# Substitutions in an antibody Fv directed at ferrous iron transport protein A

The antibody Fv covers a set of β-strands and an adjoining loop on ferrous iron transport protein A from an Acholeplasmataceae bacterium. This surface mixes hydrophobic side chains with acidic and basic ones.

Target sequence: MRRIVLPKDKKVEDCFYIENDKVITLNNLKKNQIAKVLKIDIPSSTLRRRLLDMGLTKNTEVMVVNVAPFGSPITIKLRDYQLSVRKKDLENVIVEVIS

Starting Fv: VH: QVQLQESGPGLVAPSQSLSITCTVSGFSLTSYEVNWVRQPPGKGLEWLGMISSSGNTAYNSALKSRLSISKDNSKSQVFLKMNSLHTDDTARYYCARVESFYIAYWGQGTTVTVSS VL: DIVLTQSPASLSASVGETVTITCRASGNVKNLLAWYQQKQGKSPQLLVYYISKLADGVPSRFSGSGSGTQYSLKINSLQPDDFGSYYCQHTDPPSTFGGGTKLEIK

Computed backbone of the complex, before any changes:
Amino acid sequence: MRRIVLPKDKKVEDCFYIENDKVITLNNLKKNQIAKVLKIDIPSSTLRRRLLDMGLTKNTEVMVVNVAPFGSPITIKLRDYQLSVRKKDLENVIVEVIS
Amino acid sequence: QVQLQESGPGLVAPSQSLSITCTVSGFSLTSYEVNWVRQPPGKGLEWLGMISSSGNTAYNSALKSRLSISKDNSKSQVFLKMNSLHTDDTARYYCARVESFYIAYWGQGTTVTVSS
Amino acid sequence: DIVLTQSPASLSASVGETVTITCRASGNVKNLLAWYQQKQGKSPQLLVYYISKLADGVPSRFSGSGSGTQYSLKINSLQPDDFGSYYCQHTDPPSTFGGGTKLEIK
């Protein structure tokens, strides 16, 4: 089995999430797809806290409702509101595609 | 346990206003959207409107001029008001909690009869 | 507002048969389509969400499918408990229900 060498501040289990075609990063979720947040794998505590405060918590379901003409920002729908977020800020939000 | 319970007037005269209270328990109204749905006797379900966790509302376009939905988060209550009642407004009225993007929990409903 | 047209409006079938109920949408439902079962005198109950996902506790003989403007609920091997009314819903506000399908014992 191939081992993945981690940066000092990451755990081994954080590197094994991408073995399933349904497990992707939120920045790659396509328009009208629905996914469940598995975790936010971000070293920066500021960005991680901001995303959690916006509601991107574990098990939250999200849908991409719009992608701006140049690919960013992305409008995502959560529970009862929508957020426009830069595509790059979602690159470490790990999700499982539901539909 | 998630519960929703509707309480309404039972009988109301035409042209008057309807007020129904949905009392919820087991969850916070600051975290979940609540929908209102009605069902006339022997007929299908009709979506009336919703109030989001943040207080935004949306309504059935055909009924929008007569509907108002509000809530009191501290009392765990959602309110439906409908003006200018007609006998066609006779129905069982439900409140329901939305889970993500679908209704998952329904109240038992309360029957409102609009008659002279 | 999106209009959902269900067919048939009523259907008679025997225990053990397979039935299909259809729901046609006037516009894009964006994967936000659900199915509910309502037994006489009871509140509706969720069967299917996101077109094809079964709600917890729903038997696997129920299945949802569809794309574009055409959606179906299929019930394999009907049981006595399956008789009642079925509704599709576009769940994105402003939301709409289909007109319903009453499934009766033959």
């Amino acid at each position: 089995m191939r081992r993945i060498v981690l940066p000092k501040d990451k755990k081994v289990e954080d590197c094994f999430y991408i073995e399933n075609d349904k497990v992707i990063t939120l920045n790659n979720l396509k328009k009208n797809q629905i996914a469940k947040v598995l975790k936010i794998d971000i070293p920066s505590s500021t960005l991680r806290r901001r995303l959690l405060d916006m509601g991107l918590t574990k098990n939250t379901e999200v849908m991409v409702v719009n992608v701006a003409p140049f690919g960013s920002p992305i409008t995502i729908k959560l529970r009862d509101y929508q957020l426009s977020v830069r595509k790059k800020d979602l690159e470490n939000v790990i999700v499982e595609v539901i539909s | 346990q998630v519960q929703l319970q509707e309480s309404g007037p039972g009988l109301v005269a035409p042209s008057q206003s309807l007020s129904i209270t949905c009392t919820v328990s087991g969850f916070s109204l600051t975290s979940y959207e609540v929908n209102w749905v009605r069902q006339p006797p022997g007929k299908g379900l009709e979506w009336l409107g919703m109030i989001s966790s943040s207080g935004n509302t949306a309504y059935n376009s055909a009924l929008k001029s007569r509907l108002s939905i509000s809530k009191d988060n501290s009392k765990s209550q959602v309110f439906l008001k409908m003006n200018s009642l007609h006998t066609d407004d006779t129905a069982r009225y439900y409140c329901a909690r939305v889970e993500s993007f679908y209704i998952a929990y329904w109240g038992q409903g309360t029957t409102v009869t609009v008659s002279s | 507002d999106i209009v959902l047209t269900q067919s048939p409006a009523s259907l008679s079938a025997s225990v053990g048969e397979t039935v299909t109920i259809t729901c046609r949408a006037s516009g894009n439902v964006k994967n936000l389509l659900a199915w509910y079962q309502q037994k006489q005198g009871k509140s509706p109950q969720l069967l299917v969400y996101y077109i094809s996902k079964l709600a917890d506790g729903v038997p696997s003989r129920f299945s949802g499918s569809g794309s574009g403007t055409q959606y179906s609920l299929k019930i394999n091997s009907l049981q006595p408990d399956d008789f009642g009314s079925y509704y599709c819903q576009h769940t994105d506000p402003p939301s709409t229900f289909g007109g319903g399908t009453k499934l009766e014992i033959k």

Numbering is sequential along each chain and follows no antibody scheme. The target's strands present hydrophobic I34, M63 and I98 alongside charged E61 and K77, and its loop carries D80. All structures and binding effects described here are computational predictions that await experimental testing. Each trial is compared with the parent, the best design up to that point.

## Trial 1. Light K53F

Light K53, in CDR-L2, rests against target I98 and hydrogen-bonds to its backbone. With phenylalanine here, the Fv is a much poorer predicted binder, and the starting design remains the parent. The variant cannot be placed reliably on the target. A rigid ring with no hydrogen-bond donor may be a poor substitute for lysine's flexible, charged side chain.

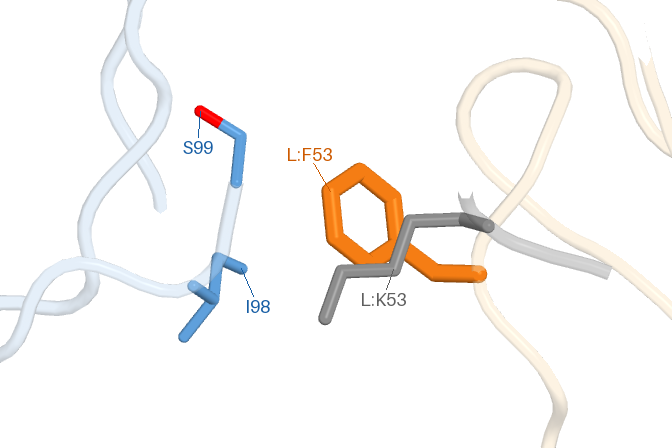
Light K53F near target I98 and S99, with the old side chain in gray, the new one in orange and target residues in blue. These views use one predicted model apiece and draw its polar contacts as dashes; the discussion ignores those that don't recur across predictions.

## Trial 2. Heavy F101Q and light K53T

Glutamine replaces heavy F101, the CDR-H3 residue lying against target E61, V62, M63, K77 and L78, while threonine replaces light K53 beside target I98. Predicted affinity is far lower, and the pair is discarded. The binding geometry is uncertain. Lost aromatic packing or threonine's shorter reach could be responsible, but their effects cannot be separated.

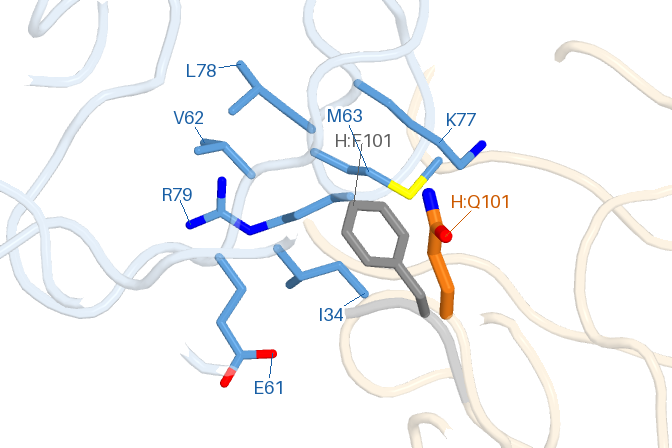
Heavy F101Q, laid onto the parent's pose, with target E61, M63, K77 and nearby residues.

## Trial 3. Light D92N

Light D92, in CDR-L3, forms a salt bridge with target K77. Changing it to asparagine is predicted to impair binding severely, so aspartate stays. No dependable complex emerges. Because asparagine keeps roughly the same shape while removing the charge, the result suggests that the ion pair itself matters.

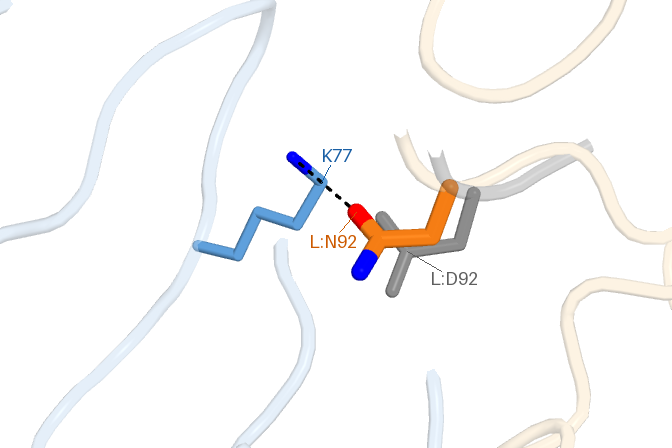
Light D92N beside target K77.

## Trial 4. Heavy F101I and light K53R

Isoleucine replaces the heavy F101 ring that contacts the strands around target M63, and arginine replaces light K53 at target I98. The variant comes out far behind in the prediction and is dropped. Its contacts are unresolved. Conserving hydrophobicity at one site and charge at the other appears insufficient, although either change in shape could be the cause.

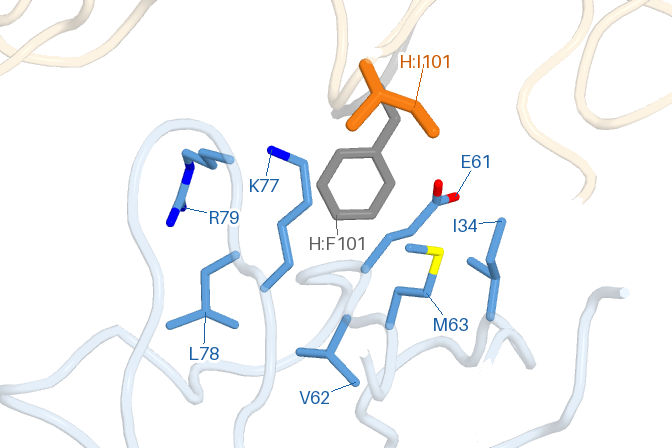
Heavy F101I, superimposed on the parent's pose, among target residues including E61, M63 and K77.

## Trial 5. Light D92Y

Tyrosine takes the place of light D92, the salt-bridge partner of target K77. Predicted affinity falls sharply, leaving the parent unchanged. The modelled arrangement is unreliable, but tyrosine, like asparagine, is neutral. Its ring and hydroxyl apparently cannot replace a carboxylate opposite the lysine.

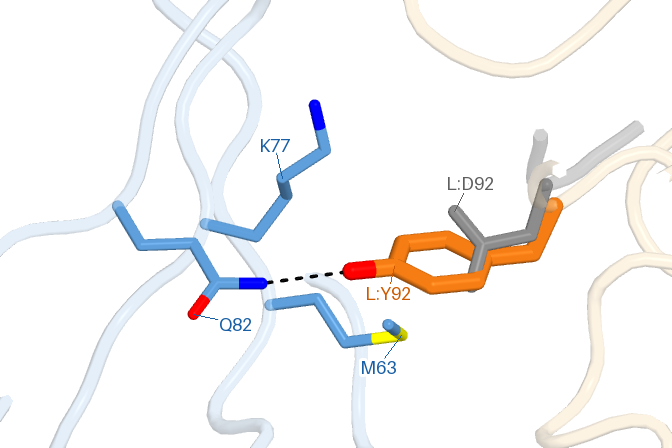
Light D92Y with target M63, K77 and Q82.

## Trial 6. Light N28T and light Y50L

Light N28, which only grazes target N32, becomes threonine. Light Y50, which lies against target I34, E61, I98 and S99 and hydrogen-bonds to E61, becomes leucine. This Fv is a far poorer predicted binder and is set aside. It has no well-defined position on the target. Loss of the tyrosine's broad contact is the likelier cause, though this trial does not isolate it.

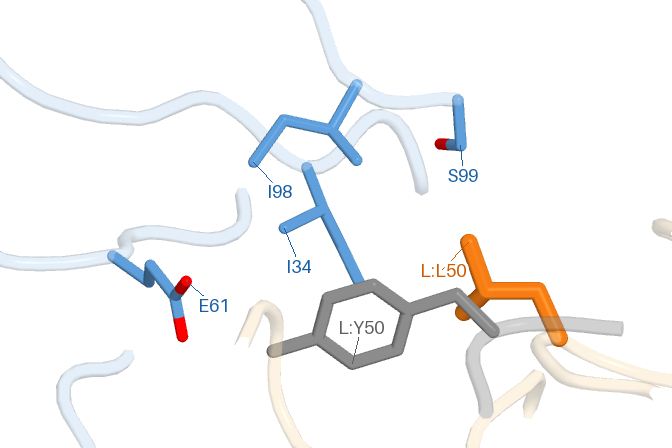
Light Y50L with target I34, E61, I98 and S99.

## Trial 7. Light K30Y

Light K30, in CDR-L1, leans against target N32 and M63. Tyrosine here is predicted to impair binding greatly, and lysine is retained. The new contacts cannot be assigned. The ring may be too wide for this space, but the parent's contacts do not clearly explain so large a penalty.

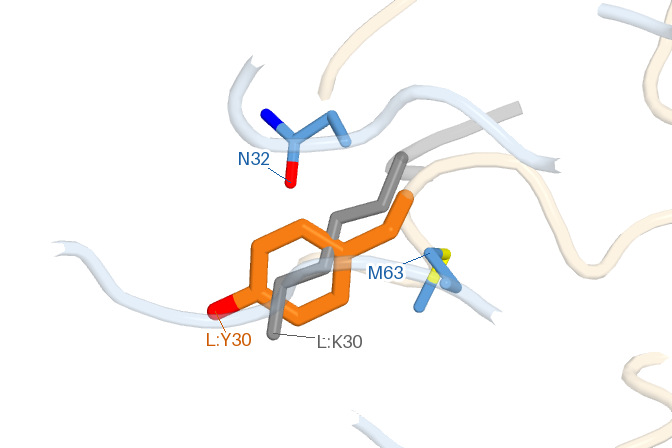
Light K30Y next to target N32 and M63.

## Trial 8. Heavy S100P

Heavy S100, in CDR-H3, touches target E61 and hydrogen-bonds to it. The proline variant comes out far behind in the prediction and is not kept. Its binding mode is unclear. Besides removing the hydroxyl, proline restricts the backbone, which may distort the loop that positions heavy F101.

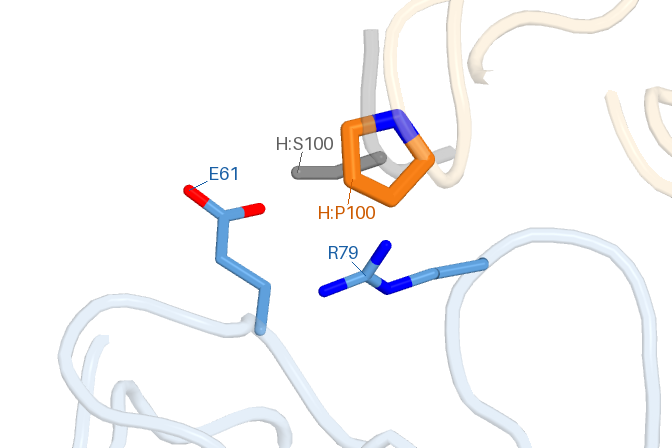
Heavy S100P with target E61 and R79.

## Trial 9. Heavy F101H

Heavy F101, which spans the target strands bearing M63 and K77, is changed on its own to histidine. Predicted affinity is much lower, so phenylalanine remains. No trustworthy structure is obtained. Histidine is aromatic but smaller and more polar. Together with the glutamine and isoleucine variants, it suggests that this site needs a large, nonpolar ring.

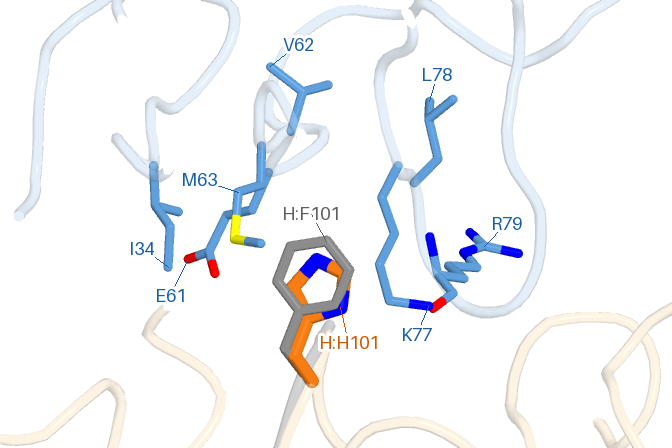
Heavy F101H amid target residues including I34, E61, M63 and K77.

## Trial 10. Light L32V and light Y50F

Valine shortens light L32, which contacts target M63, and phenylalanine removes the hydroxyl of light Y50, a hydrogen-bond partner of target E61. Together they are predicted to impair binding strongly, and neither is carried forward. The complex is too uncertain to interpret. Looser packing, the missing hydrogen bond or both may account for the loss.

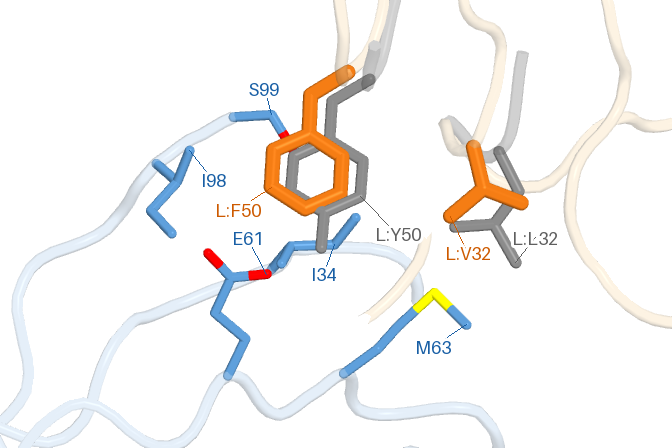
Light Y50F and light L32V with target I34, E61, M63, I98 and S99.

## Trial 11. Light Y50F

Light Y50F is now made alone, keeping the ring that meets target I34 and I98 but deleting the hydroxyl that engages target E61. The variant is a much poorer predicted binder, and the parent stands. Although its placement is doubtful, removing the hydroxyl is enough to produce a large penalty. The hydrogen bond therefore probably matters, which also fits the leucine variant.

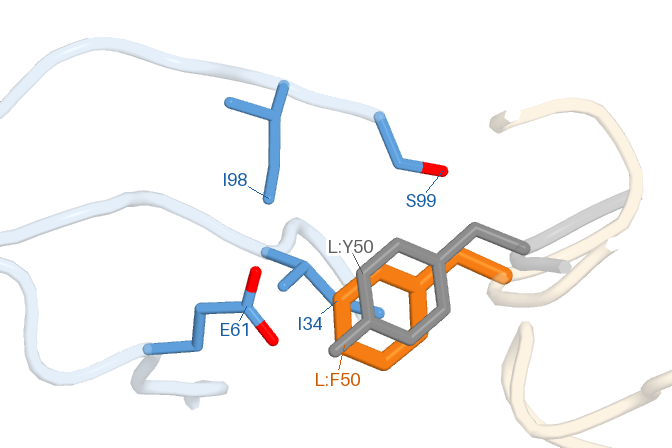
Light Y50F beside target I34, E61, I98 and S99.

## Trial 12. Heavy Y102R

Heavy Y102, in CDR-H3, makes only marginal contact with target E61. Arginine here is predicted to improve binding, and this variant becomes the parent. Heavy R102 forms a salt bridge with target E61, the likely source of the gain, since a long, positive side chain suits this carboxylate.

Nearby contacts also shift. The hydrogen bonds from heavy S100 to target E61 and from the heavy S54 backbone to target D80 disappear, as does the contact of heavy F101 with target V62. Heavy E33 now lies near the like-charged target D80. The salt bridge appears to outweigh these costs.

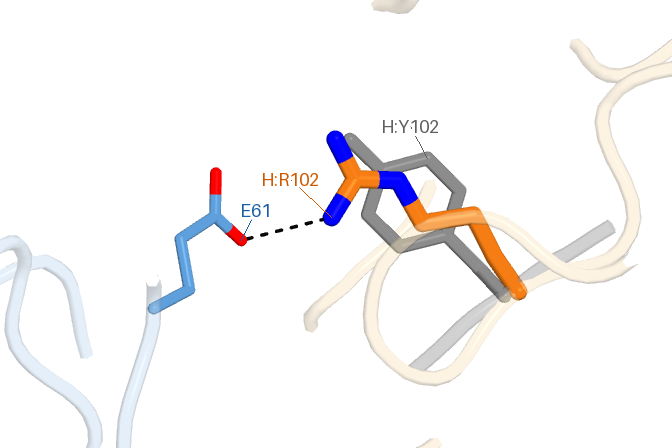
Heavy Y102R beside target E61.

## Trial 13. Heavy S52G

Heavy S52, in CDR-H2, sits against target D80. With glycine here, the Fv comes out ahead in the prediction, and the new parent carries both heavy S52G and Y102R. The glycine hardly contacts target D80, but heavy N56 gains a hydrogen bond to that residue's backbone. Removing the side chain may let CDR-H2 settle more favorably around the target loop.

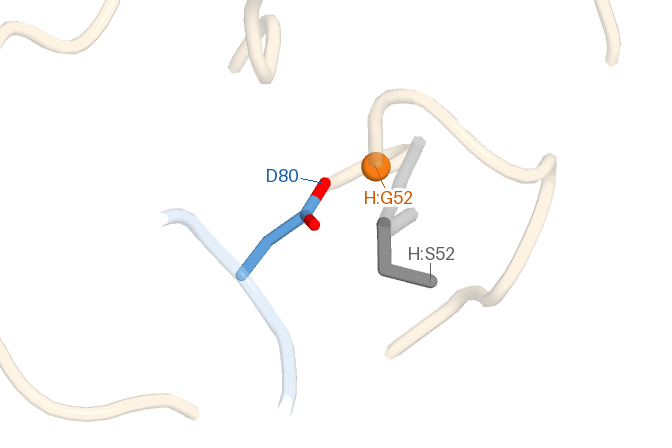
Heavy S52G next to target D80.

## Trial 14. Light L32R

Light L32, in hydrophobic contact with target M63, becomes arginine. Predicted affinity is far lower than the parent's, and leucine is kept. The model offers no reliable view of the new contacts. A long, charged side chain probably fits poorly against methionine. A preference for leucine also agrees with the valine variant, although light Y50F confounds that comparison.

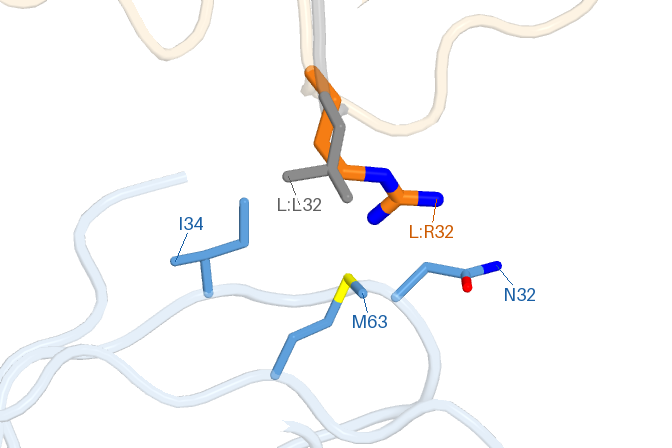
Light L32R with target N32, I34 and M63.

## Trial 15. Heavy S100G and light N28D

Heavy S100, which still touches target E61 but no longer hydrogen-bonds to it, becomes glycine. Light N28, in glancing contact with target N32, becomes aspartate. The variant is a better predicted binder, and both substitutions are carried forward.

Heavy G100 only brushes target E61, and light D28 has no persistent target contact. Around target D80, hydrogen bonds from heavy S53 give way to ones from heavy S54 and the heavy N56 backbone, and heavy E33 is no longer close. Glycine may allow an adjustment that rigid proline would not, but neither substitution can be credited separately.

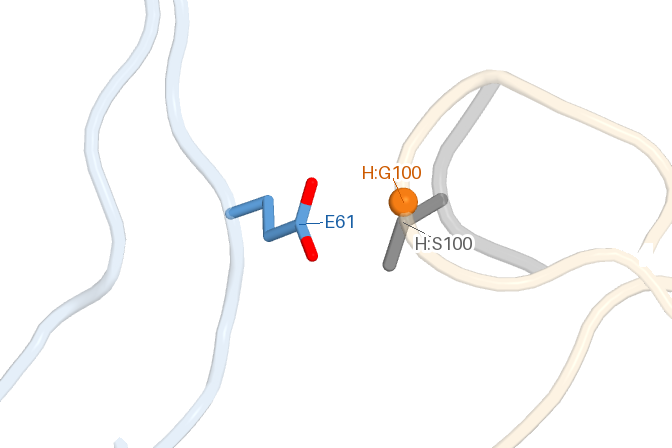
Heavy S100G beside target E61.

## The best design

The best design comes from trial 15 and combines heavy S52G, S100G and Y102R with light N28D. It is a far better predicted binder than the starting Fv, and its interface is modelled with confidence.

Final Fv: VH: QVQLQESGPGLVAPSQSLSITCTVSGFSLTSYEVNWVRQPPGKGLEWLGMIGSSGNTAYNSALKSRLSISKDNSKSQVFLKMNSLHTDDTARYYCARVEGFRIAYWGQGTTVTVSS VL: DIVLTQSPASLSASVGETVTITCRASGDVKNLLAWYQQKQGKSPQLLVYYISKLADGVPSRFSGSGSGTQYSLKINSLQPDDFGSYYCQHTDPPSTFGGGTKLEIK

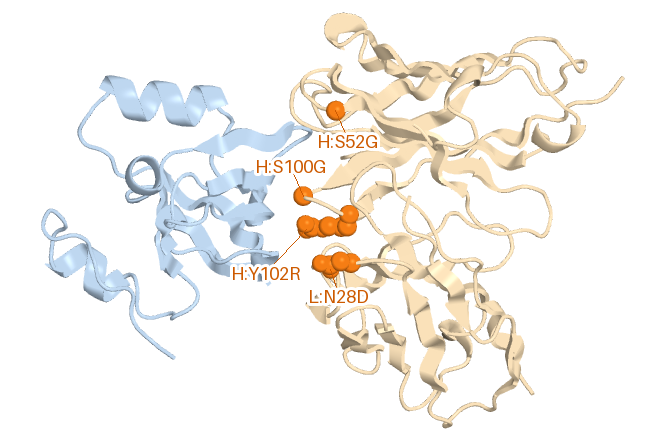
The whole final complex, with the target in pale blue, the Fv in pale orange and side chains that differ from the start as orange spheres.

## What the predictions favor

On the strands, the predictions favor nonpolar packing around target I34 and M63, supplied by phenylalanine at heavy 101 with support from leucine at light 32. Light 50 calls for tyrosine, whose ring meets target I34 and I98 while its hydroxyl engages target E61. Lysine is preferred over the alternatives tried at light 30 and 53, although the latter contacts target I98 without its original hydrogen bond in the final design.

The target's strand charges are best met by their opposites, with aspartate at light 92 for K77 and arginine at heavy 102 for E61. In the loop, target D80 is held by hydrogen bonds from heavy S54 and N56. Glycine is favored at heavy 52, and possibly at heavy 100, where it is tested only alongside light N28D.

The predictions argue against neutralizing light D92, removing the light Y50 hydroxyl, or making heavy F101 smaller or more polar. They also disfavor arginine at light 32, proline at heavy 100 and aromatic rings in place of light K30 or K53. Predicted gains come from keeping these residues and adjusting the less engaged positions around them.